Side-chain swaps in a minibinder against the protease Prp

The target is the ribosomal processing cysteine protease Prp from Tissierellia.

Target sequence: MTDIYIFKKKDLYYGFEMDGHADFSKENDILCASLSILSMNTPNSIEKICSIDSKDLNLEVRDGYLKMMIDIEKFDETKIRDIQTIIKTFEVGIISLKEVYNKYIEIYYKEV

Starting minibinder: SSFLKQYLKAFKKAKKAVKKEFKELEKDGDDDELSKEYEDFLKAADKFEKLLEKVLKNGDNEEETEDLLERGRTVATKLQRLVIMFAKKKKG

Computed backbone of the complex, before any changes:
């Protein structure tokens, strides 16, 4: 079971957390591969496309776990818009995977 | 960067997992659409992996950074599509 948290406030996306737990790679290596690549591509895209310093992504990374949290209010409207698009793209990808791997993925929305 | 090193490690595991899964499904007969998507993924994956290794070894310039991002998005999309196709074929 992989738990995915999407962090939102007033319809704005602030980040996400993916927790695969201790058995992440044991149950379904192909799903874990897709989740890992999709989740890791998101902060890399934000840093490079939005020109945001890696320290502002507040990344926590370890085996089977990734958390990103951005204080988006400190950035201009163009950067905020691009950050929204990239996180929403991640969300769409996770929803698509959940449609076929429903028993292995749970999505939660948290107010920040 | 530690993040890019972890990304490369995860990506190598992803390629191995994809190759293993395709090989298992191929035992049940040919599927032209699946084979084409698999081959397209491998081509994109090999190019992305080589560029990521180059960036980790030597650093990057502005052009290589942009190319890495584009190839990274392409391969992530292809991987996700392929993984969904694998799941549907196993169920059907």
């Amino acid at each position: 079971m992989t738990d995915i948290y999407i962090f939102k406030k007033k319809d704005l996306y602030y980040g996400f957390e993916m927790d695969g737990h201790a058995d992440f790679s044991k149950e379904n290596d192909i799903l874990c591969a897709s989740l890992s690549i999709l989740s890791m591509n998101t902060p890399n895209s934000i840093e490079k496309i939005c020109s945001i310093d890696s320290k502002d992504l507040n990344l926590e990374v370890r085996d089977g776990y990734l958390k990103m949290m951005i204080d988006i209010e400190k950035f201009d409207e163009t950067k905020i818009r691009d950050i929204q698009t990239i996180i929403k793209t991640f969300e769409v990808g996770i929803i698509s995977l959940k449609e076929v791997y429903n028993k292995y993925i749970e999505i939660y929305y948290k107010e920040v | 960067s530690s993040f890019l090193k972890q990304y490369l490690k995860a990506f190598k595991k992803a390629k191995k997992a994809v190759k293993k899964e395709f090989k298992e499904l191929e035992k049940d007969g040919d599927d032209d659409e699946l084979s084409k998507e698999y081959e397209d993924f491998l081509k994109a994956a090999d190019k992305f992996e080589k560029l990521l290794e180059k960036v980790l070894k030597n650093g990057d310039n502005e052009e290589e950074t942009e190319d890495l991002l584009e190839r990274g998005r392409t391969v992530a999309t292809k991987l996700q599509r392929l993984v969904i196709m694998f799941a549907k074929k196993k169920k059907g």

All structures here are computer models, and every effect on binding is predicted from them rather than measured.

The variant with Ile84→Thr and Ala87→Ile is predicted to lose much of its affinity for the target. In the starting binder, these helix 3 positions lie against target Val100, with Ile84 also meeting Ser96 and Ala87 meeting Tyr101. The candidate has no reliable bound arrangement, so lost nonpolar surface at 84 and crowding at 87 are only possible explanations. The starting sequence remains the working design.

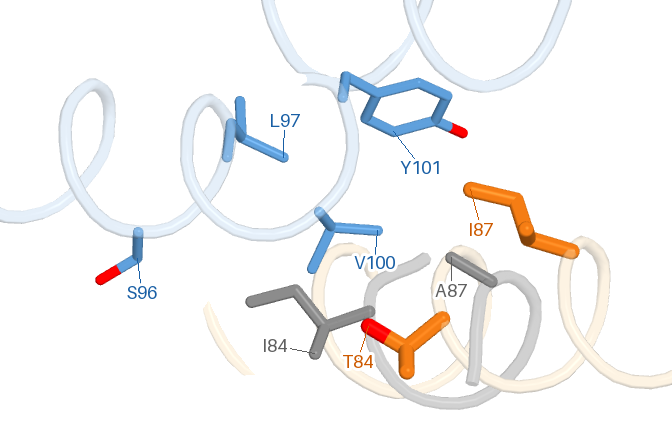
Ile84→Thr and Ala87→Ile near target Ser96, Val100 and Tyr101, with old side chains gray, new ones orange and target residues blue. Each close-up shows one of several predicted models, with close polar atoms joined by dashes; the text follows the consensus of the predictions, so the two can differ.

According to the structural model, Tyr7→Leu with Lys91→Phe greatly decreases binding. Binder Tyr7, on helix 1, covers target Ile37 and Met40, while binder Lys91 hydrogen-bonds to the backbone of target Val100. Leucine offers less surface and phenylalanine cannot donate that bond, but the model cannot place this candidate with confidence, and the blame stays unassigned.

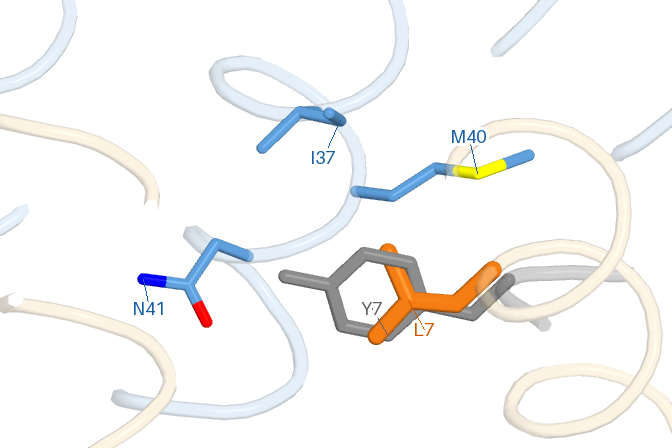
Tyr7→Leu beside target Ile37, Met40 and Asn41.

If the binder undergoes Phe3→Gln and Gln6→Tyr, its complex is expected to form less readily. Near the start of helix 1, Phe3 nestles among target Met40, Pro43, Leu59 and Val61, whereas glutamine reaches only Leu59. The new Tyr6 keeps target Val61 and adds Arg62, which apparently cannot make up for putting a polar amide into a greasy patch.

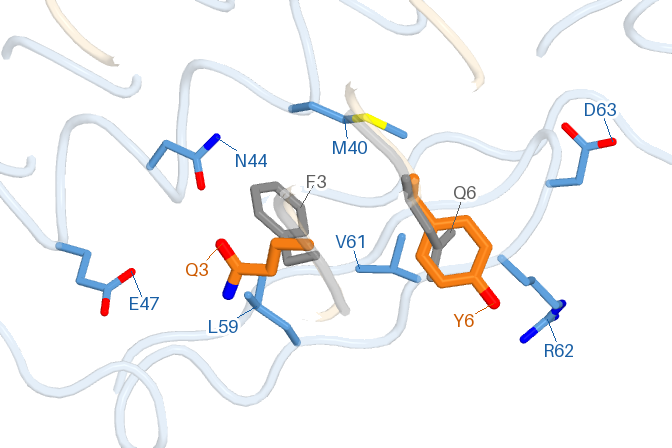
Phe3→Gln and Gln6→Tyr near target Met40, Leu59, Val61 and Arg62.

The Ala17→Leu variant is predicted to gain affinity. On helix 1, alanine touches target Asp29 and Ile30, while leucine touches only Asp29. Elsewhere, the backbone of binder Val83 gains a hydrogen bond to target Tyr101, and binder Ala14 leaves target Ala33. The local contacts do not explain the gain, though the binder may sit a little differently. This candidate becomes the working design.

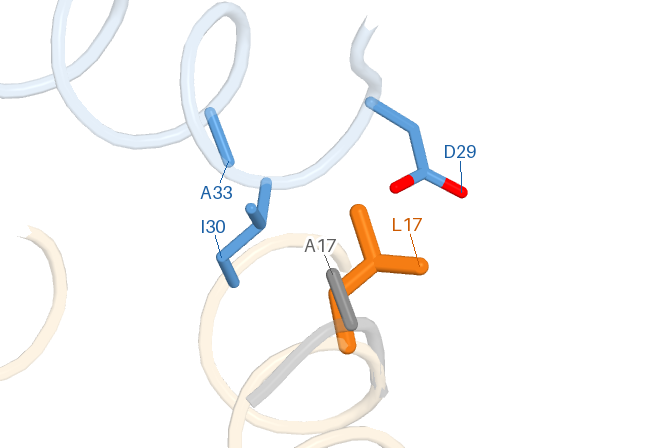
Ala17→Leu beside target Asp29, Ile30 and Ala33.

In the model, Asp60→Glu with Arg73→Asn increases binding. Binder Asp60, in a loop, only grazes target Lys48, but the longer glutamate forms a salt bridge with it. On helix 3, Arg73 hardly engages target Asn41 and Ser45, while the compact asparagine hydrogen-bonds to both. Binder Ala76 also settles against target Asn41. Either better-matched polar group could account for the gain, and both swaps are carried forward.

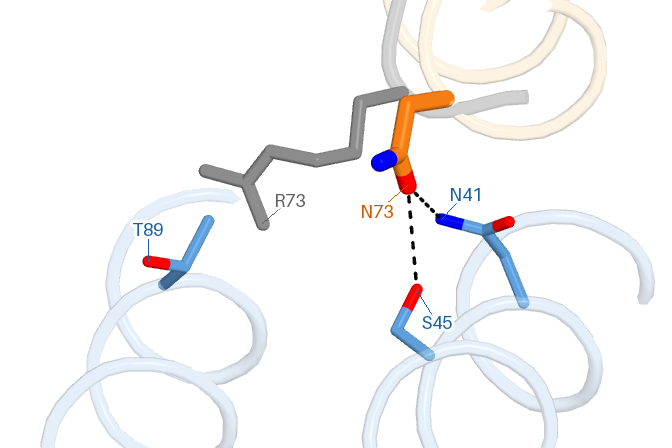
Arg73→Asn beside target Asn41 and Ser45.

With Gln6→Arg, Val83→Thr and Ala87→Thr, the complex is expected to form far less readily. All three positions keep their partners, and binder Thr87 even adds a hydrogen bond to target Tyr101. Farther back on helix 3, however, binder Leu69, Asn73 and Ala76 lose contacts with target Lys48, Ser45 and Asn41, respectively. The threonines may fit poorly and shift the helix, although no swap is tested alone.

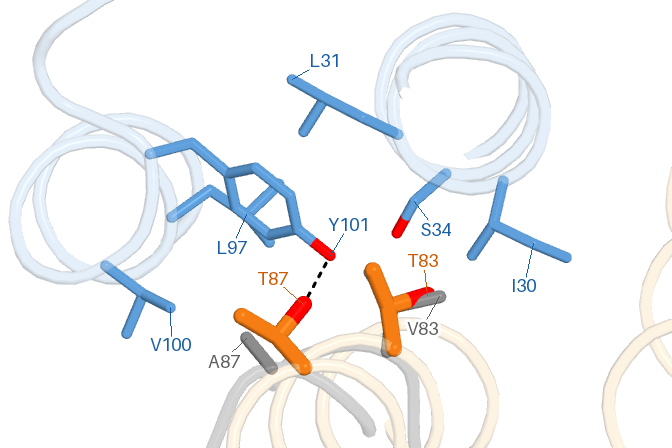
Val83→Thr and Ala87→Thr near target Ile30, Ser34, Val100 and Tyr101.

The variant with Tyr7→Trp and Asp67→Glu is predicted to lose affinity. In the working design, Tyr7 touches target Ile37 and Met40 and hydrogen-bonds to Asn41. Tryptophan keeps Met40 but trades the others for Asn44, suggesting that its larger ring sits differently. Binder position 67, on helix 3, has no lasting target contact with either acid, making the ring the likelier cause.

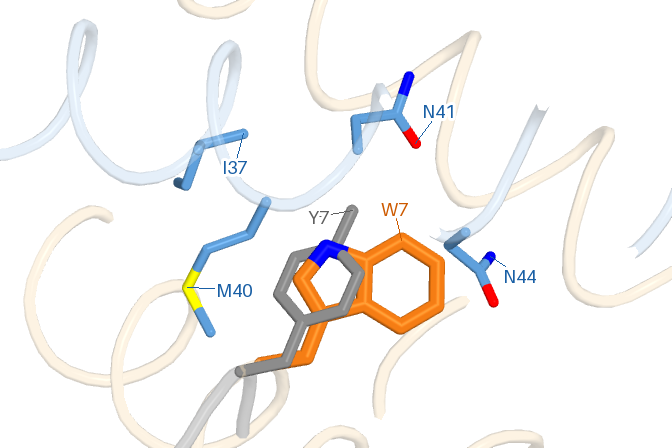
Tyr7→Trp among target Ile37, Met40, Asn41 and Asn44.

According to the model, combining Tyr7→Leu, Asn73→Ser and Gln80→Asp sharply decreases binding. No dependable complex emerges, so only the old contacts offer clues. The candidate gives up the ring at 7, shortens the side chain that bonds to target Asn41 and Ser45, and puts a charge where helix 3 meets target Gly93 and Leu97. Burying an acid beside leucine could be costly, but any of these swaps may contribute.

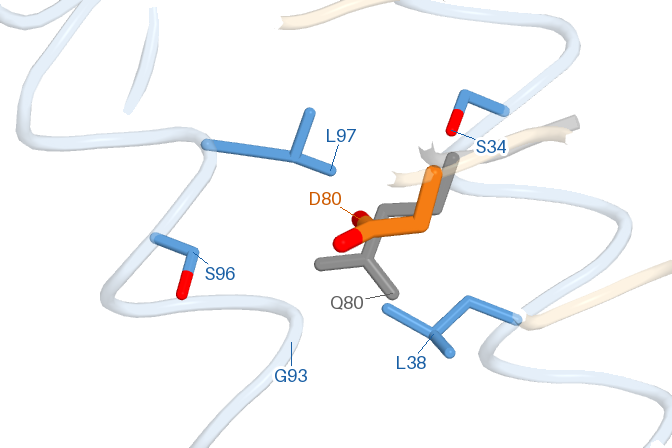
Gln80→Asp near target Leu38, Gly93 and Leu97.

If the binder takes Arg71→Phe and Val83→Met, its complex is expected to form more readily. Position 71, on helix 3, holds no persistent target contact before or after. Met83 retains valine's contacts with target Ile30, Ser34 and Tyr101 and extends to Leu31, so a long, flexible, nonpolar chain probably fills this site better. Binder Tyr7 meanwhile exchanges target Asn41, hydrogen bond included, for Asn44. Both swaps enter the working design.

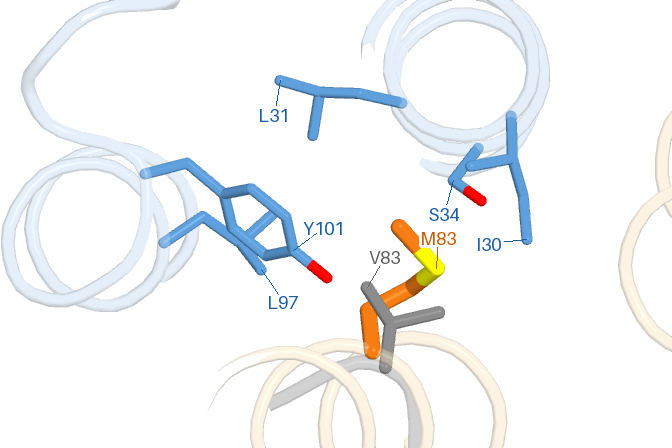
Val83→Met among target Ile30, Leu31, Ser34 and Tyr101.

The variant with Tyr7→Leu, Thr65→Ser and Leu69→Val is predicted to lose a great deal of affinity. On helix 3, Ser65 still meets target Lys48, and Val69 still meets Ser45, Lys48 and Ile49. Leu7, by contrast, keeps Met40 but loses Ile37 and Asn44, and binder Ala14 also leaves target Ile37. This points toward the missing ring, though leucine always arrives with other swaps.

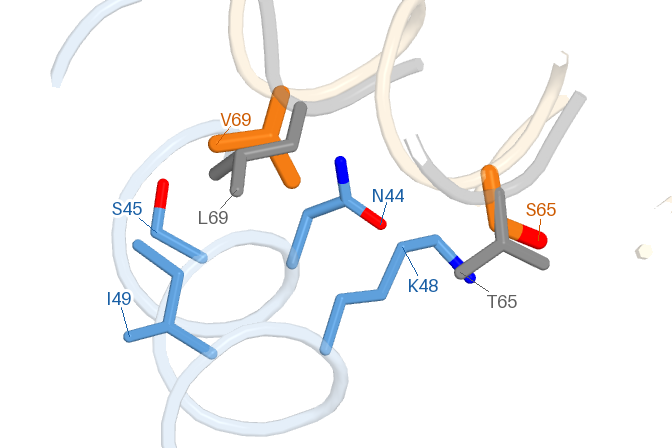
Thr65→Ser and Leu69→Val near target Ser45, Lys48 and Ile49.

In the structural model, Glu60→Lys with Met83→Gln strongly decreases binding. The binder loop's salt bridge with target Lys48 gives way to two positive charges close together. Gln83 adds a hydrogen bond to target Tyr101 but loses Leu31. Charge repulsion and a polar group in a largely nonpolar site are both plausible costs.

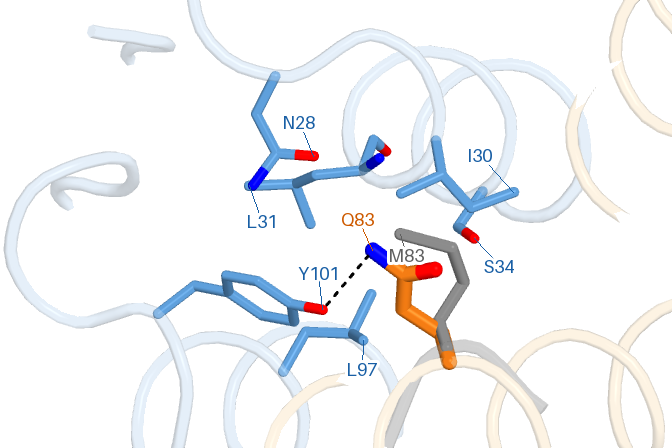
Met83→Gln near target Ile30, Leu31, Ser34 and Tyr101.

After Leu79→Gly, Met83→Gln and Lys90→His, the complex is expected to form much less readily. On helix 3, Leu79 lies against target Ser34 and Ile37, while glycine merely brushes Ser34. His90 drops a salt bridge with target Glu27. Gln83 again loses target Leu31, despite new hydrogen bonds to Tyr101 and the Ile30 backbone. Added polar bonds seem unable to offset these combined losses.

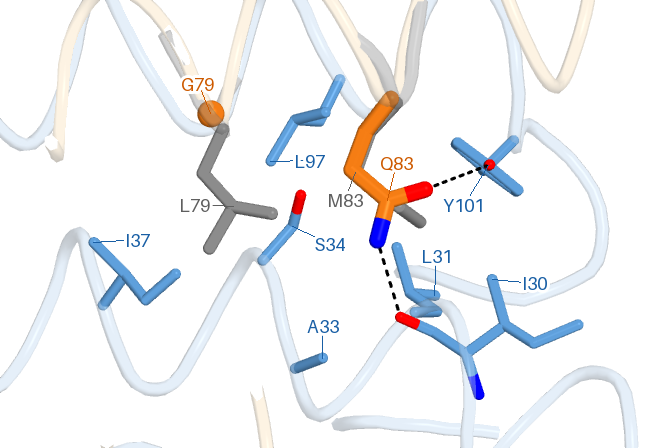
Leu79→Gly and Met83→Gln near target Ile30, Leu31, Ser34, Ile37 and Tyr101.

The variant with Gln6→Ile, Thr65→Glu and Leu68→Gln is predicted to lose affinity. Ile6 adds target Met40 and Arg62 to its Val61 contact. Both helix 3 positions stay against target Lys48, though Glu65 forms no salt bridge, and Gln68 gains a hydrogen bond to Asn44. These contacts do not explain the decline, which may instead reflect binder Tyr7 and Ala14 leaving target Asn44 and Ile37, respectively.

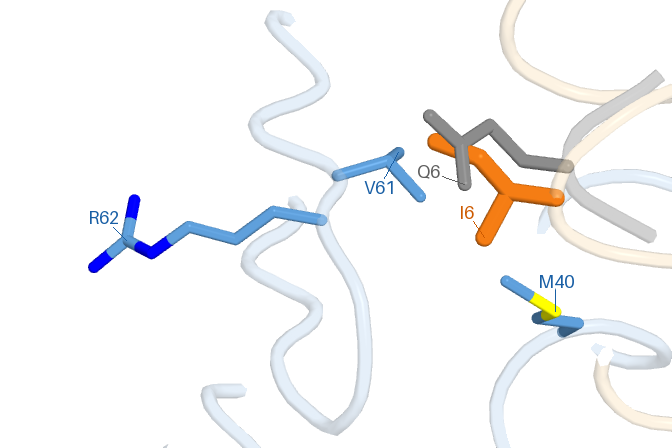
Gln6→Ile beside target Met40, Val61 and Arg62.

According to the model, Leu69→Val, Gln80→Val and Ala87→Gly together increase binding. Val69 keeps target Lys48 and Ile49 but releases Ser45. Val80 leaves Gly93 and presents a wholly nonpolar side chain to target Leu38 and Leu97. Gly87 gives up alanine's packing against Val100 and Tyr101 and hydrogen-bonds to Tyr101 through its backbone. Smaller side chains may let helix 3 seat better, even though binder Glu60 loses its salt bridge. All three swaps join the working design, with their separate contributions unknown.

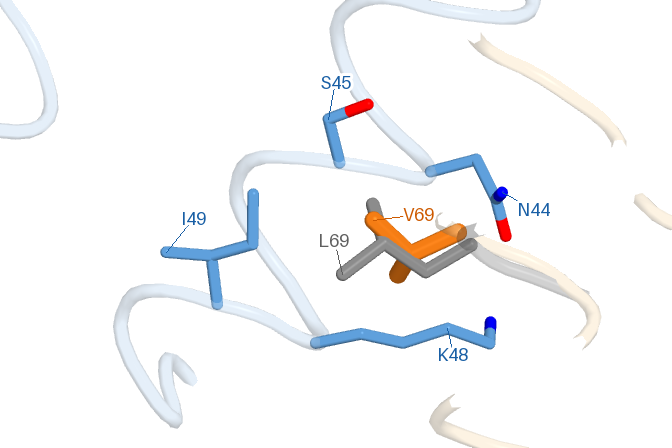
Leu69→Val near target Ser45, Lys48 and Ile49.

If the binder undergoes Val18→Ala and Ala76→Ser, its complex is expected to form less readily. Position 18, on helix 1, only skims target Ile30 in either form. Ala76 rests against target Asn41, while serine makes just glancing contact with Ile37, Leu38 and Asn41. Binder Glu21 and Phe86 also lose target Ile30. The hydroxyl may be poorly accommodated, or the smaller residue at 18 may loosen the surrounding packing.

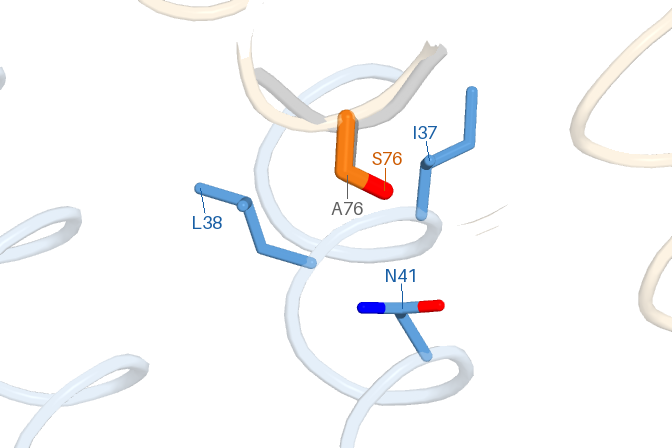
Ala76→Ser near target Ile37, Leu38 and Asn41.

The variant with Phe3→Met, Val80→Ala and Lys90→Met is predicted to suffer a large drop in affinity. Met3 keeps target Pro43 and Asn44 but loses the ring's contacts with Met40, Leu59 and Val61. Ala80 scarcely reaches target Leu38 and Leu97. Met90 finds target Tyr101, where lysine now has no stable partner, but this apparently cannot repay two underfilled nonpolar sites.

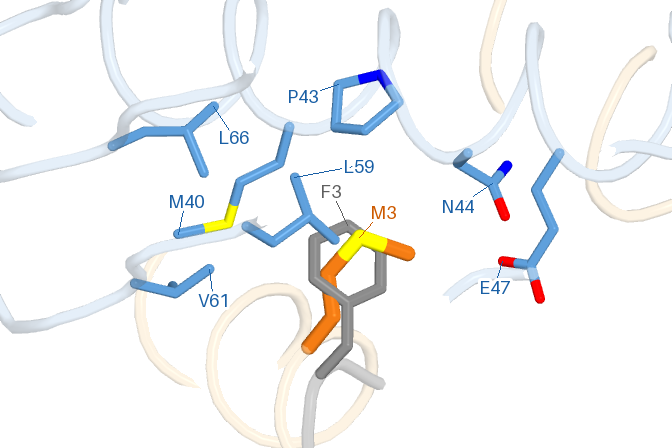
Phe3→Met near target Met40, Pro43, Asn44, Leu59 and Val61.

In the model, Tyr7→Phe leaves binding essentially unaffected. Phenylalanine touches the same target residues as tyrosine, namely Ile37, Met40, Asn41 and Asn44, although binder Ala76 slips away from Asn41. This lone swap suggests that the ring does the work and the hydroxyl is dispensable. The working design keeps Tyr7.

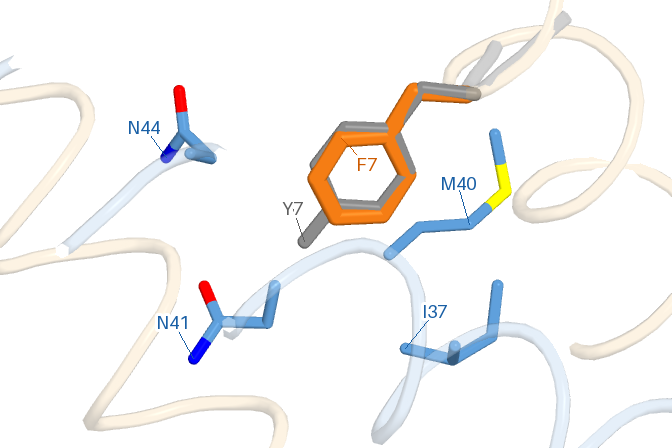
Tyr7→Phe among target Ile37, Met40, Asn41 and Asn44.

With Phe3→Leu and Gln6→Met, the complex is expected to form far less readily. Met6 touches target Val61 as glutamine does. Leu3, like methionine before it, holds Pro43 and Asn44 but misses Met40, Leu59 and Val61. Being hydrophobic seems insufficient here without the breadth of the ring, and the return of binder Glu60's salt bridge does not rescue the candidate.

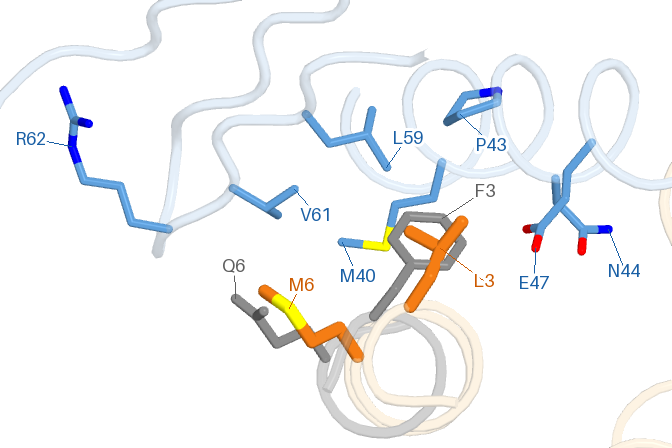
Phe3→Leu and Gln6→Met near target Met40, Pro43, Leu59 and Val61.

The Gln6→Met variant is predicted to keep roughly the affinity of the working design. Methionine retains target Val61 and adds Arg62 without a clear benefit, so Gln6 stays. Because this swap is neutral alone, the previous candidate's large loss most likely comes from Phe3→Leu.

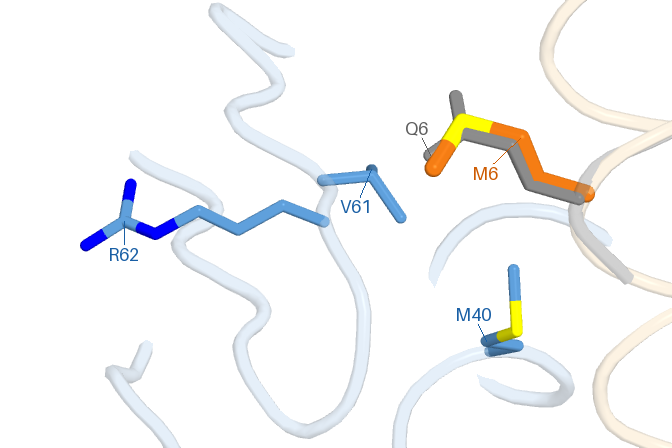
Gln6→Met beside target Met40, Val61 and Arg62.

The best design overall carries Ala17→Leu, Asp60→Glu, Leu69→Val, Arg71→Phe, Arg73→Asn, Gln80→Val, Val83→Met and Ala87→Gly. It is predicted to bind far better than the starting binder, and its interface is modelled with confidence.

Final sequence: SSFLKQYLKAFKKAKKLVKKEFKELEKDGDDDELSKEYEDFLKAADKFEKLLEKVLKNGENEEETEDLVEFGNTVATKLVRLMIMFGKKKKG

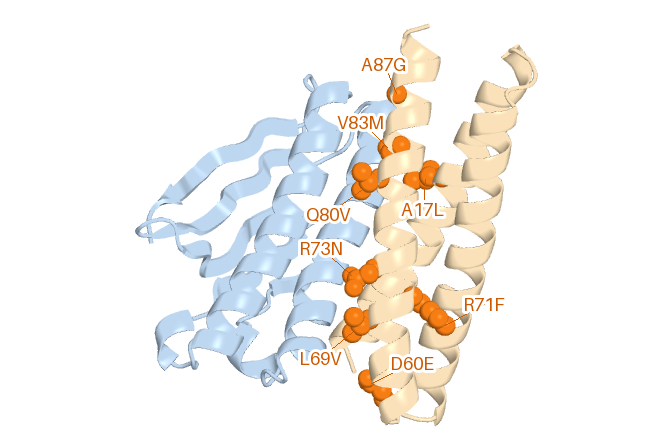
The final complex, with the target pale blue, the binder pale orange and side chains that differ from the start as orange spheres.

On helix 1, the predictions favor phenylalanine at binder position 3, spanning target Met40, Pro43, Leu59 and Val61, and tyrosine or phenylalanine at 7, over target Ile37 and Met40. Leucine is preferred to alanine at 17, beside target Asp29 and Ile30, while position 6 accepts glutamine or methionine.

On helix 3, the evidence comes from grouped swaps and is less certain. It favors asparagine at 73 for bonding to target Asn41 and Ser45, and alanine at 76. Nonpolar side chains suit the next stretch: leucine at 79 against target Ile37, valine at 80 against Leu38 and Leu97, methionine at 83 reaching Leu31, and isoleucine at 84 against Val100. Position 87 appears to need glycine or alanine, leaving room beside target Tyr101.

The predictions argue against removing either helix 1 ring, enlarging position 7 to tryptophan, shrinking 79 to glycine or 80 to alanine, placing polar groups at 83 or branched side chains at 87, and bringing a positive charge near target Lys48. Across these candidates, well-fitted nonpolar packing appears to count for more than an extra hydrogen bond.